Mutating a nanobody against an ArsR family transcriptional regulator

The target was a bacterial transcriptional regulator of the ArsR family: MWLLSLMAYHSTSLAALFHALSDPTRLAVTEALCDGPQPVSRLAAPHDMALPSFLKHLKVLEAAGVTTSEKQGRTRIVALRTERLAEGQDWFAERRRLWSDRFDALEAHLDRTQETPK

The starting nanobody, numbered sequentially rather than by an antibody scheme, was: EVQLVESGGGLVQAGGSLRLFCAASGFTVSSYGMAWLRQAPGKRREWVATIYSKGIIYYADSVKDRFTISRDNAKNTVSLQMNSLKPEDTAIYFCARMTYSYFPWNLENYGYWGQGTQVTVSS

Folding the sequences together gives this model.
């Protein structure tokens, strides 16, 4: 049962990633973290919302594996997990490759039909 | 190939200053988190300072306000200016590159290392 639960988690992993990134606040936080790890207070500052509401966004990102955090003294520092984003990048790259293959196949078909009715 | 070569180490009296240099080849220093770490005799290697690709900087508490990490993108180098040196700063200093932009204090986050340069601070 534990292995089956782990397999089911992996099969839905990308959906959780895209859900986590589908919000403007969470996307902006993710972009800010591309500059390196930052304190929660610094990440929250540009957003016009109460801190508890902002912390809910961070919890969604962390639950999806997009971010992780550690305490440094009295501050909580948040970092981006770039391996997690690479999974999404790989998904998009494969979709583009498959689409290119379909376009190449269509082009080859059109070339054959054009040459045939000579 | 990735290479990191440190220089600028030496013997200095307490209260003095040194500047370390790290020459990088095989990659662009501005594309990665770059760091200085150190290992004192008989101690574990410890993190000193990190500069991230877009300029965020972190320092260990023990060196904050005394050390300054910087980089020169034109020369593809990273530097560590060390001021107000103490005997406790005596160590081999290593330049390192992060594999990913993670927490700077976790040594497992550094995938490439230089050979190190010795800094000795006499009392």
């Amino acid at each position: 049962m534990w292995l089956l639960s782990l397999m089911a988690y992996h099969s839905t992993s990308l959906a959780a990633l895209f859900h986590a990134l589908s919000d403007p606040t969470r996307l902006a936080v993710t972009e800010a973290l591309c500059d390196g790890p930052q304190p929660v207070s610094r990440l929250a500052a540009p957003h016009d919302m109460a801190l508890p509401s902002f912390l809910k966004h961070l919890k969604v990102l962390e639950a999806a594996g997009v971010t992780t955090s550690e305490k440094q003294g009295r501050t909580r520092i948040v970092a981006l997990r770039t391996e997690r984003l690479a999974e999404g990048q790989d998904w998009f790259a494969e979709r583009r490759r498959l689409w290119s293959d379909r376009f190449d196949a269509l082009e080859a078909h059109l070339d054959r039909t054009q040459e045939t009715p000579k | 190939e990735v290479q990191l070569v440190e220089s600028g180490g030496g013997l200095v009296q307490a209260g003095g200053s040194l500047r370390l240099f790290c020459a990088a080849s095989g990659f662009t220093v501005s594309s990665y988190g770059m760091a200085w770490l150190r290992q004192a005799p008989g101690k574990r290697r410890e993190w000193v300072a990190t500069i991230y690709s877009k300029g965020i900087i972190y320092y260990a508490d023990s060196v904050k306000d005394r050390f300054t990490i910087s980089r020169d993108n034109a020369k593809n180098t990273v530097s560590l200016q060390m001021n107000s040196l103490k005997p406790e700063d005596t160590a081999i200093y290593f330049c390192a590159r992060m594999t990913y932009s993670y927490f700077p204090w976790n040594l497992e986050n550094y995938g490439y290392w230089g050979q190190g340069t010795q800094v000795t601070v006499s009392s």

All structures and binding effects below were computed rather than measured.

Round 1 tested F103I in the binder's CDR3. Phe103 lay against the target's Pro37 and two strand segments, Thr68 to Glu70 and Ile77 to Ala79. The variant showed far poorer predicted binding, so the starting design remained the current lead. It could not be placed reliably on the target, but a smaller, branched side chain probably could not cover the surface that the flat ring did.

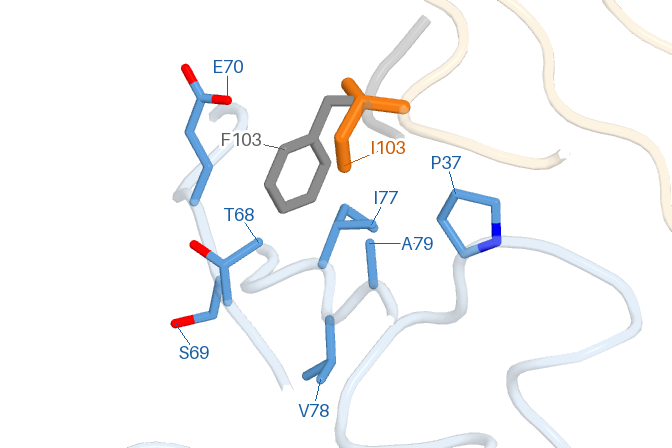
F103I by target Pro37, Thr68 and Ile77, with the old side chain gray, the new one orange and target residues blue. Here and below, any dashes link polar atoms that lie close in one sampled model; the text follows the consensus of the predictions, so the two can differ.

Round 2 tried I56V in CDR2, where Ile56 rested on the target loop at Asp35, Gly36 and Gln38. The mutation weakened predicted binding and was dropped. No dependable bound structure emerged, so it is only an inference that valine, one carbon shorter, fell short of the loop.

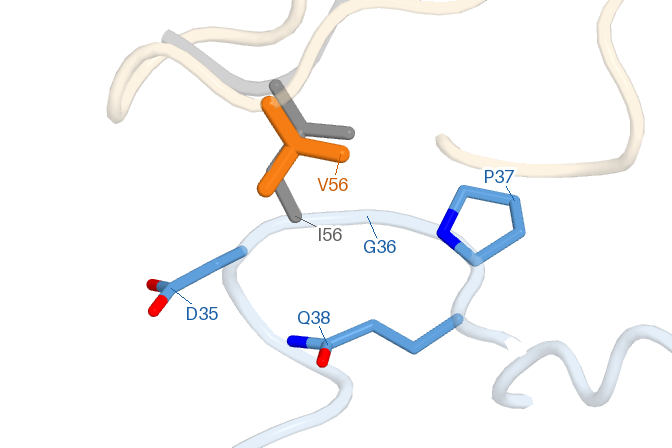
I56V beside target Asp35, Gly36, Pro37 and Gln38.

Round 3 made Y100T in CDR3, replacing a ring that leaned on target Thr82. The variant was predicted to associate more readily and became the current lead. Thr100 had no stable target contact, while the backbone of binder Tyr59 gained a hydrogen bond to target Gln72. Removing the bulky ring may have let the nanobody settle better.

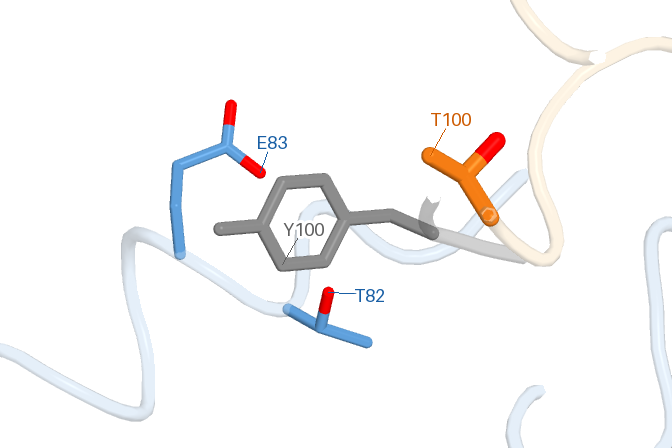
Y100T near target Thr82 and Glu83.

Round 4 tested F103Y, adding a hydroxyl to the ring that covered target Pro37, Thr68 to Glu70, Ile77 and Ala79. This form was predicted to grip far less tightly than the current lead and was discarded. Its placement was uncertain, though the site may have had little room for a polar tip.

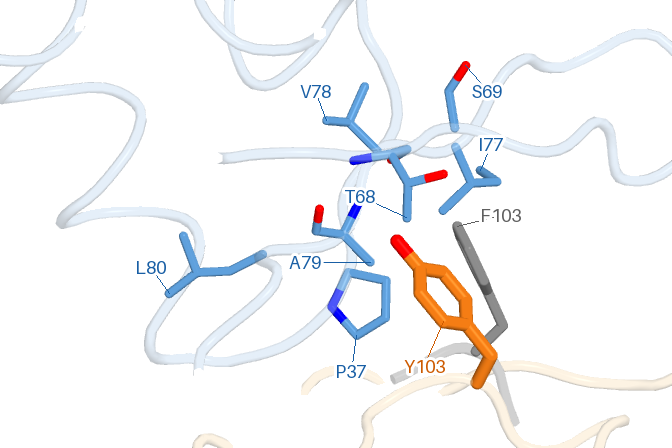
F103Y laid onto the earlier design's pose, by target Pro37, Thr68, Ile77 and Leu80.

Round 5 tried I56Q at the isoleucine touching target Asp35, Gly36 and Gln38. Relative to the current lead, it seemed to disfavor complex formation in the prediction and was not kept. Gln56 hydrogen bonded to target Arg42, and binder Lys54 gained a salt bridge with target Asp35. Such polar pairs compete with water, and apparently did not make up for isoleucine's nonpolar fit.

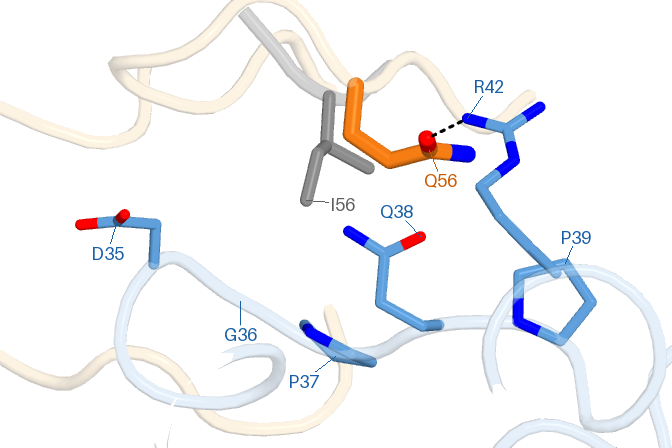
I56Q with target Asp35, Gln38 and Arg42.

Round 6 combined S101I and N106H in CDR3. Ser101 only grazed target Gly36, Pro37 and Thr82, and Asn106 hardly reached target Glu70. The double variant showed far better predicted binding and became the current lead. Ile101 nestled against target Cys34, Leu80 and Thr82, while His106 lay against target Glu70 and hydrogen bonded to it. Both replaced marginal contacts with substantial ones, so either or both could have been responsible.

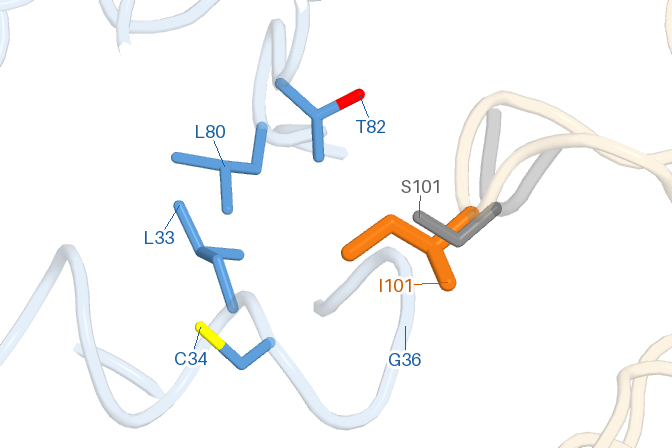
S101I among target Cys34, Leu80 and Thr82.

Round 7 made Y52T in CDR2, where Tyr52 covered target Gly36 and Pro37. The mutation greatly weakened predicted binding and was dropped. Thr52 merely brushed target Asp35. Binder Ile56 left target Asp35 and Gly36 for Arg42, and binder His106 lost its packing against target Glu70. Glycine and proline offer a good resting surface for a ring, which likely helped seat CDR2.

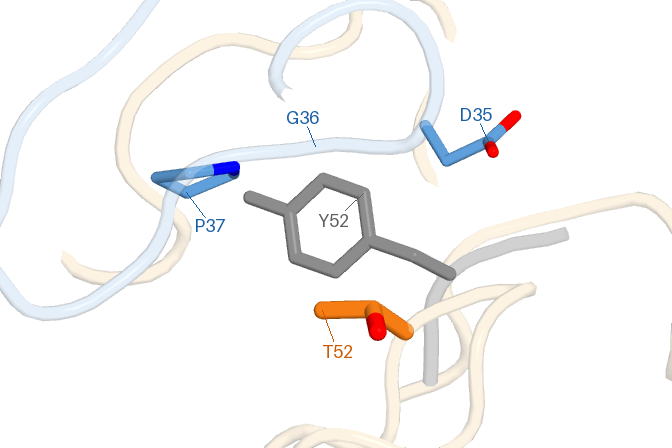
Y52T beside target Asp35, Gly36 and Pro37.

Round 8 tested I101R, at the isoleucine lodged against target Cys34, Leu80 and Thr82. The variant was predicted to associate less readily than the current lead and was set aside. Arg101 hydrogen bonded to the backbone of target Cys34 but did not reproduce the packing, suggesting that this largely nonpolar patch suited a hydrophobic side chain better.

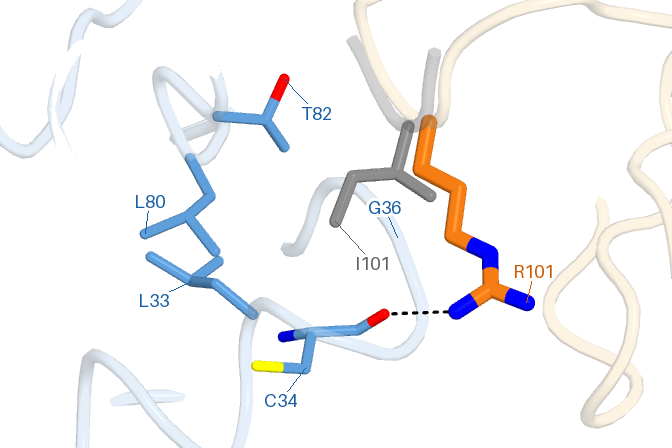
I101R with target Cys34, Leu80 and Thr82.

Round 9 tried F103L, at the ring spanning target Pro37 and both strand segments. This form was predicted to hold the target far less tightly, and the current lead stood. Leu103 reached target Glu70, Ile77 and Ala79 but no longer Pro37, Thr68 or Ser69. Hydrophobicity without the ring's breadth appeared insufficient.

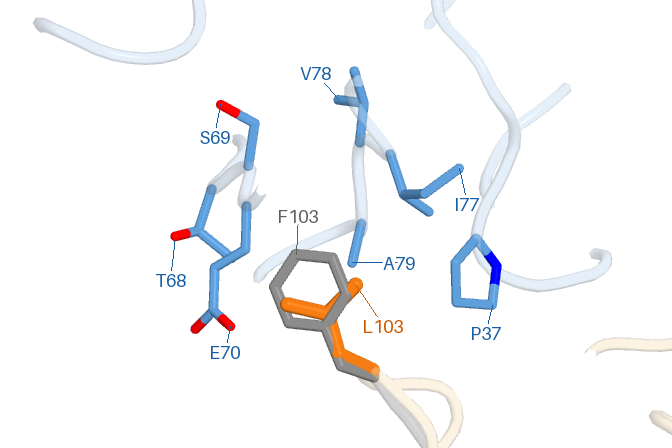
F103L by target Pro37, Glu70, Ile77 and Ala79.

Round 10 tested F103Y again, now alongside Ile101 and His106, with Phe103 still covering target Pro37 and the strands. Relative to the current lead, it was predicted to disfavor complex formation and was dropped. Tyr103 kept most of the packing and hydrogen bonded to target Thr68 and the backbone of both strands. Binder Tyr102 also bonded to target Thr68, while binder His106 lost its packing on target Glu70. The new bonds may not have repaid the cost of dehydrating and accommodating the hydroxyl.

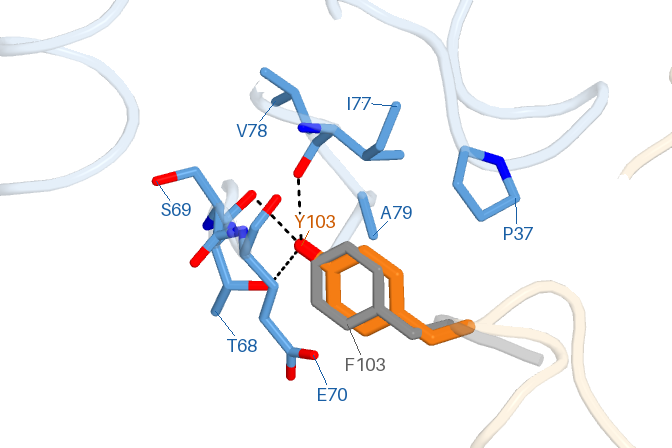
F103Y among target Thr68, Ser69, Glu70 and Ile77.

Round 11 made F103W, enlarging the ring that sat on target Pro37 and the strands. The variant showed far poorer predicted binding and was not kept. Trp103 retained the old contacts, added target Val78 and hydrogen bonded to target Glu70. Elsewhere, however, binder Tyr59 lost its bond to target Gln72, and binder Ile101 and His106 lost packing against target Leu80 and Glu70, respectively. The indole probably fitted only by displacing other parts of the interface.

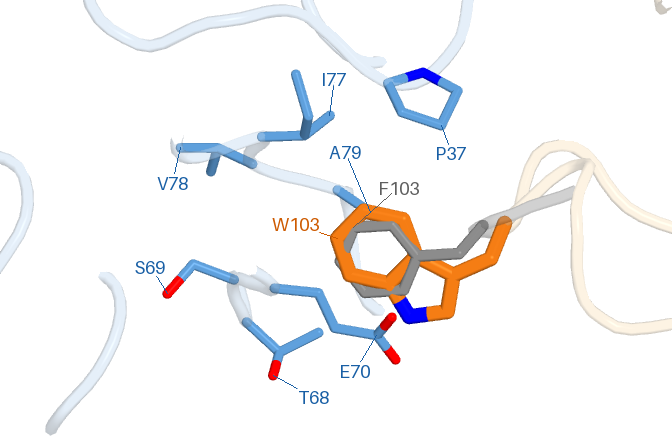
F103W by target Pro37, Glu70, Ile77 and Val78.

Round 12 tried Y58I in CDR2. Tyr58 touched target Pro37 and Ile77 and hydrogen bonded to the Pro37 backbone. The mutation had essentially no effect on predicted binding, so the current lead stayed. Ile58 only skimmed target Pro37, Pro39 and Arg42. Binder Trp47, Ile57 and Asp61 picked up contacts with target Gln72, Arg42 and Arg74, respectively, while binder Ile56, Tyr59 and Ile101 lost theirs with target Gly36, Gln72 and Cys34. The gains and losses may have cancelled.

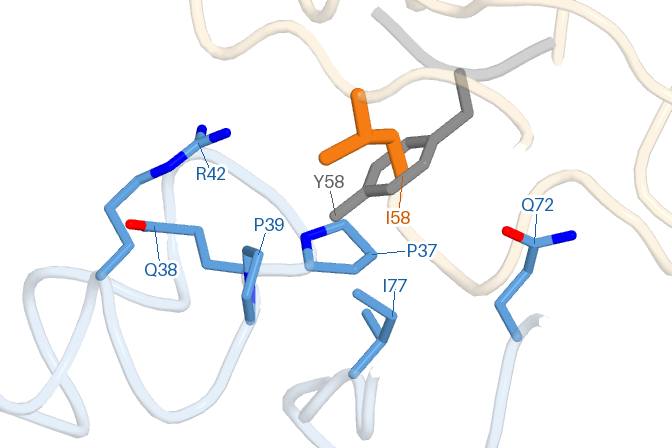
Y58I near target Pro37, Pro39, Arg42 and Ile77.

Round 13 tested I101G, removing the side chain that met target Cys34, Leu80 and Thr82. The variant was predicted to associate less readily than the current lead and was discarded. Gly101 made no lasting contact, and binder Tyr59 lost its bond to target Gln72. As with arginine, the missing nonpolar packing was the likely cause.

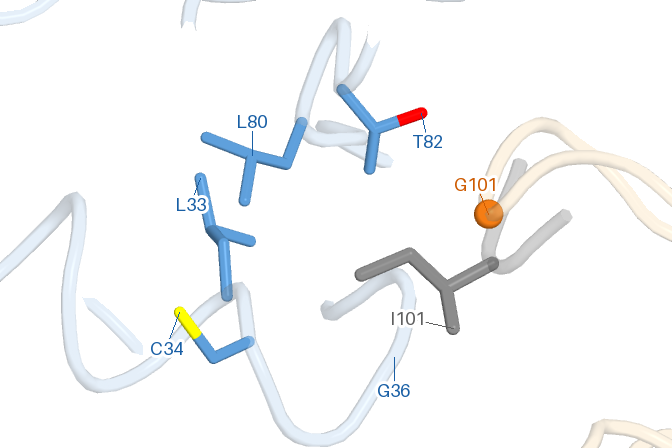
I101G beside target Cys34, Gly36, Leu80 and Thr82.

Round 14 made F103R, at the ring lying across target Pro37 and the strands. This form was predicted to grip far less tightly and was dropped. Without a trustworthy model of the complex, the contacts offered no explanation, but a flexible, charged chain would plausibly fit poorly beside target Ile77 and Ala79.

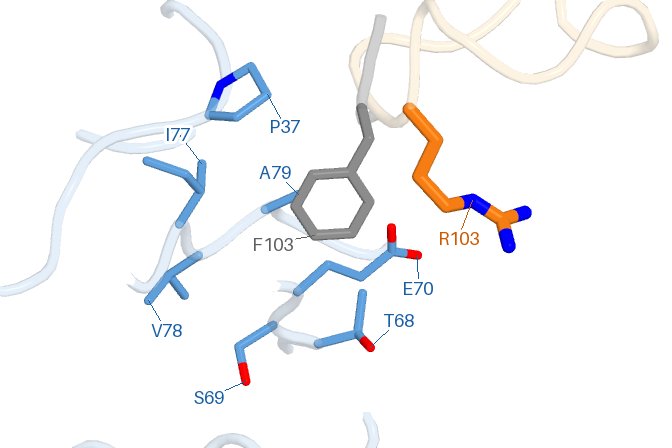
F103R laid onto the earlier design's pose, by target Pro37, Glu70, Ile77 and Ala79.

Round 15 tried W105P in CDR3. Trp105 hydrogen bonded to target Glu70 and rested on Gln72 and Ile77. Relative to the current lead, the mutation was predicted to strongly disfavor complex formation and was not kept. Pro105 had no consistent contact, binder Tyr59 lost its bond to target Gln72, and binder His106 lost its packing on target Glu70. Proline lacks the indole's broad face and hydrogen bond donor, and may also have bent the loop.

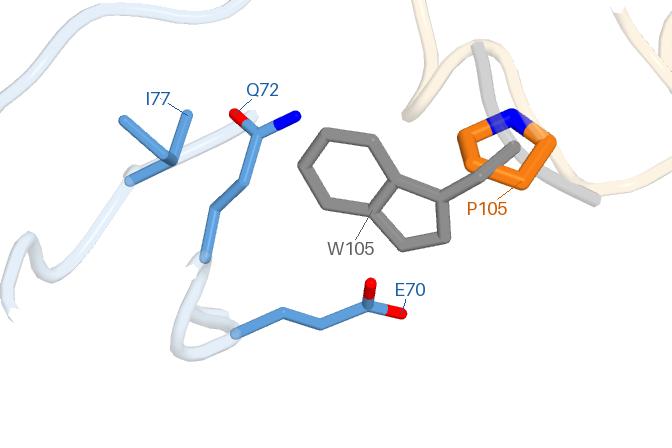
W105P with target Glu70, Gln72 and Ile77.

Round 16 tested Y102S in CDR3. In the current lead, Tyr102 made only glancing contact with target Pro37, Ala79, Leu80 and Arg81. The variant showed better predicted binding and took over as the current lead. Ser102 also touched the target only lightly, but binder Thr100 gained a hydrogen bond to target Thr82, while binder Tyr59 lost its bond to target Gln72. Shedding an underused ring may have let CDR3 sit more comfortably.

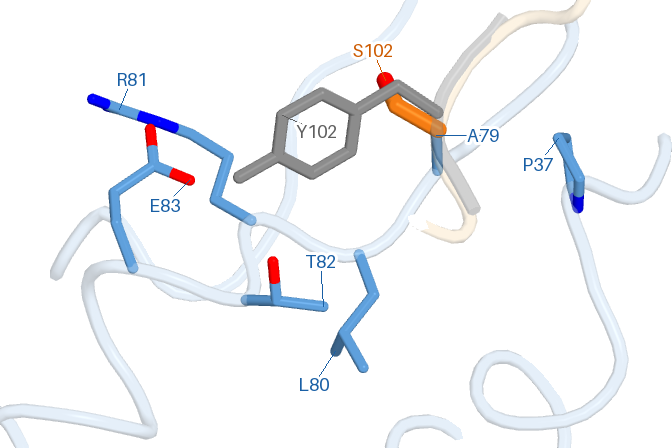
Y102S near target Pro37, Ala79, Leu80 and Thr82.

Round 17 repeated I101G, now next to Ser102, with Ile101 still against target Cys34, Leu80 and Thr82. The mutation weakened predicted binding and was dropped. Gly101 just brushed target Gly36 and Pro37, and binder Thr100 lost its bond to target Thr82. Isoleucine seemed to provide packing and perhaps to steady its neighbor too.

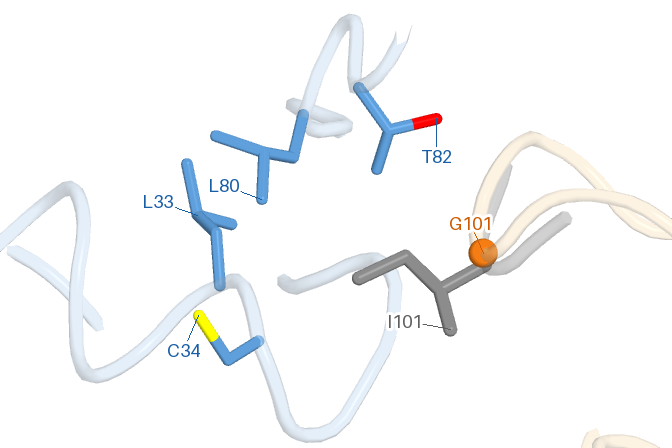
I101G by target Leu33, Cys34, Leu80 and Thr82.

Round 18 made Y52F, removing the hydroxyl from the ring over target Gly36 and Pro37. The variant was predicted to associate about as readily as the current lead, which was retained. Phe52 kept the same contacts, while binder Ile101 traded target Leu80 and Thr82 for Gly36. Taken with Y52T, this suggested that the ring mattered more than the hydroxyl.

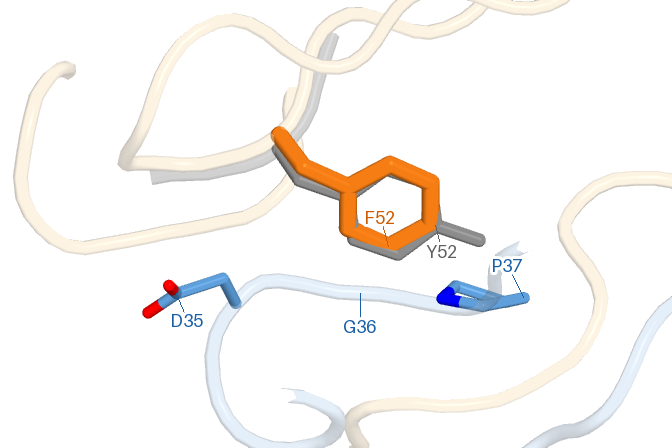
Y52F beside target Asp35, Gly36 and Pro37.

The best design came from round 16, carried Y100T, S101I, Y102S and N106H, and was predicted to bind far better than the start. Its sequence was: EVQLVESGGGLVQAGGSLRLFCAASGFTVSSYGMAWLRQAPGKRREWVATIYSKGIIYYADSVKDRFTISRDNAKNTVSLQMNSLKPEDTAIYFCARMTTISFPWHLENYGYWGQGTQVTVSS

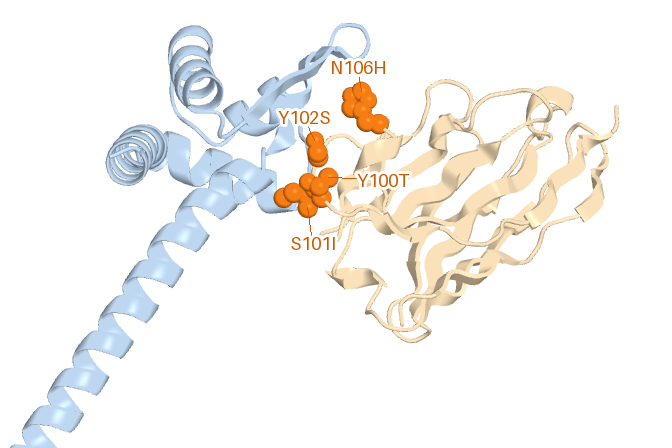
The final complex, with the target pale blue, the binder pale orange and the side chains changed by Y100T, S101I, Y102S and N106H as orange spheres.

Overall, the predictions favored a binder that closely covered the target's Gly36 to Gln38 loop and the adjoining strands. In CDR3, position 103 needed phenylalanine, with aliphatic, charged, larger and hydroxylated replacements all faring worse. Isoleucine at 101 suited the target patch of Cys34, Leu80 and Thr82 better than arginine or glycine did. Binder Trp105 and His106 both hydrogen bonded to target Glu70, although the former was compared only with proline and the latter was never tested alone. At 100 and 102, small polar residues were preferred to tyrosine.

In CDR2, the predictions favored an aromatic ring at 52 over target Gly36 and Pro37, and isoleucine at 56 against the same loop, while 58 tolerated either tyrosine or isoleucine. They argued against shrinking well-seated side chains, and against giving up a close nonpolar fit for extra hydrogen bonds, a trade that lowered predicted binding at binder positions 56, 101 and 103.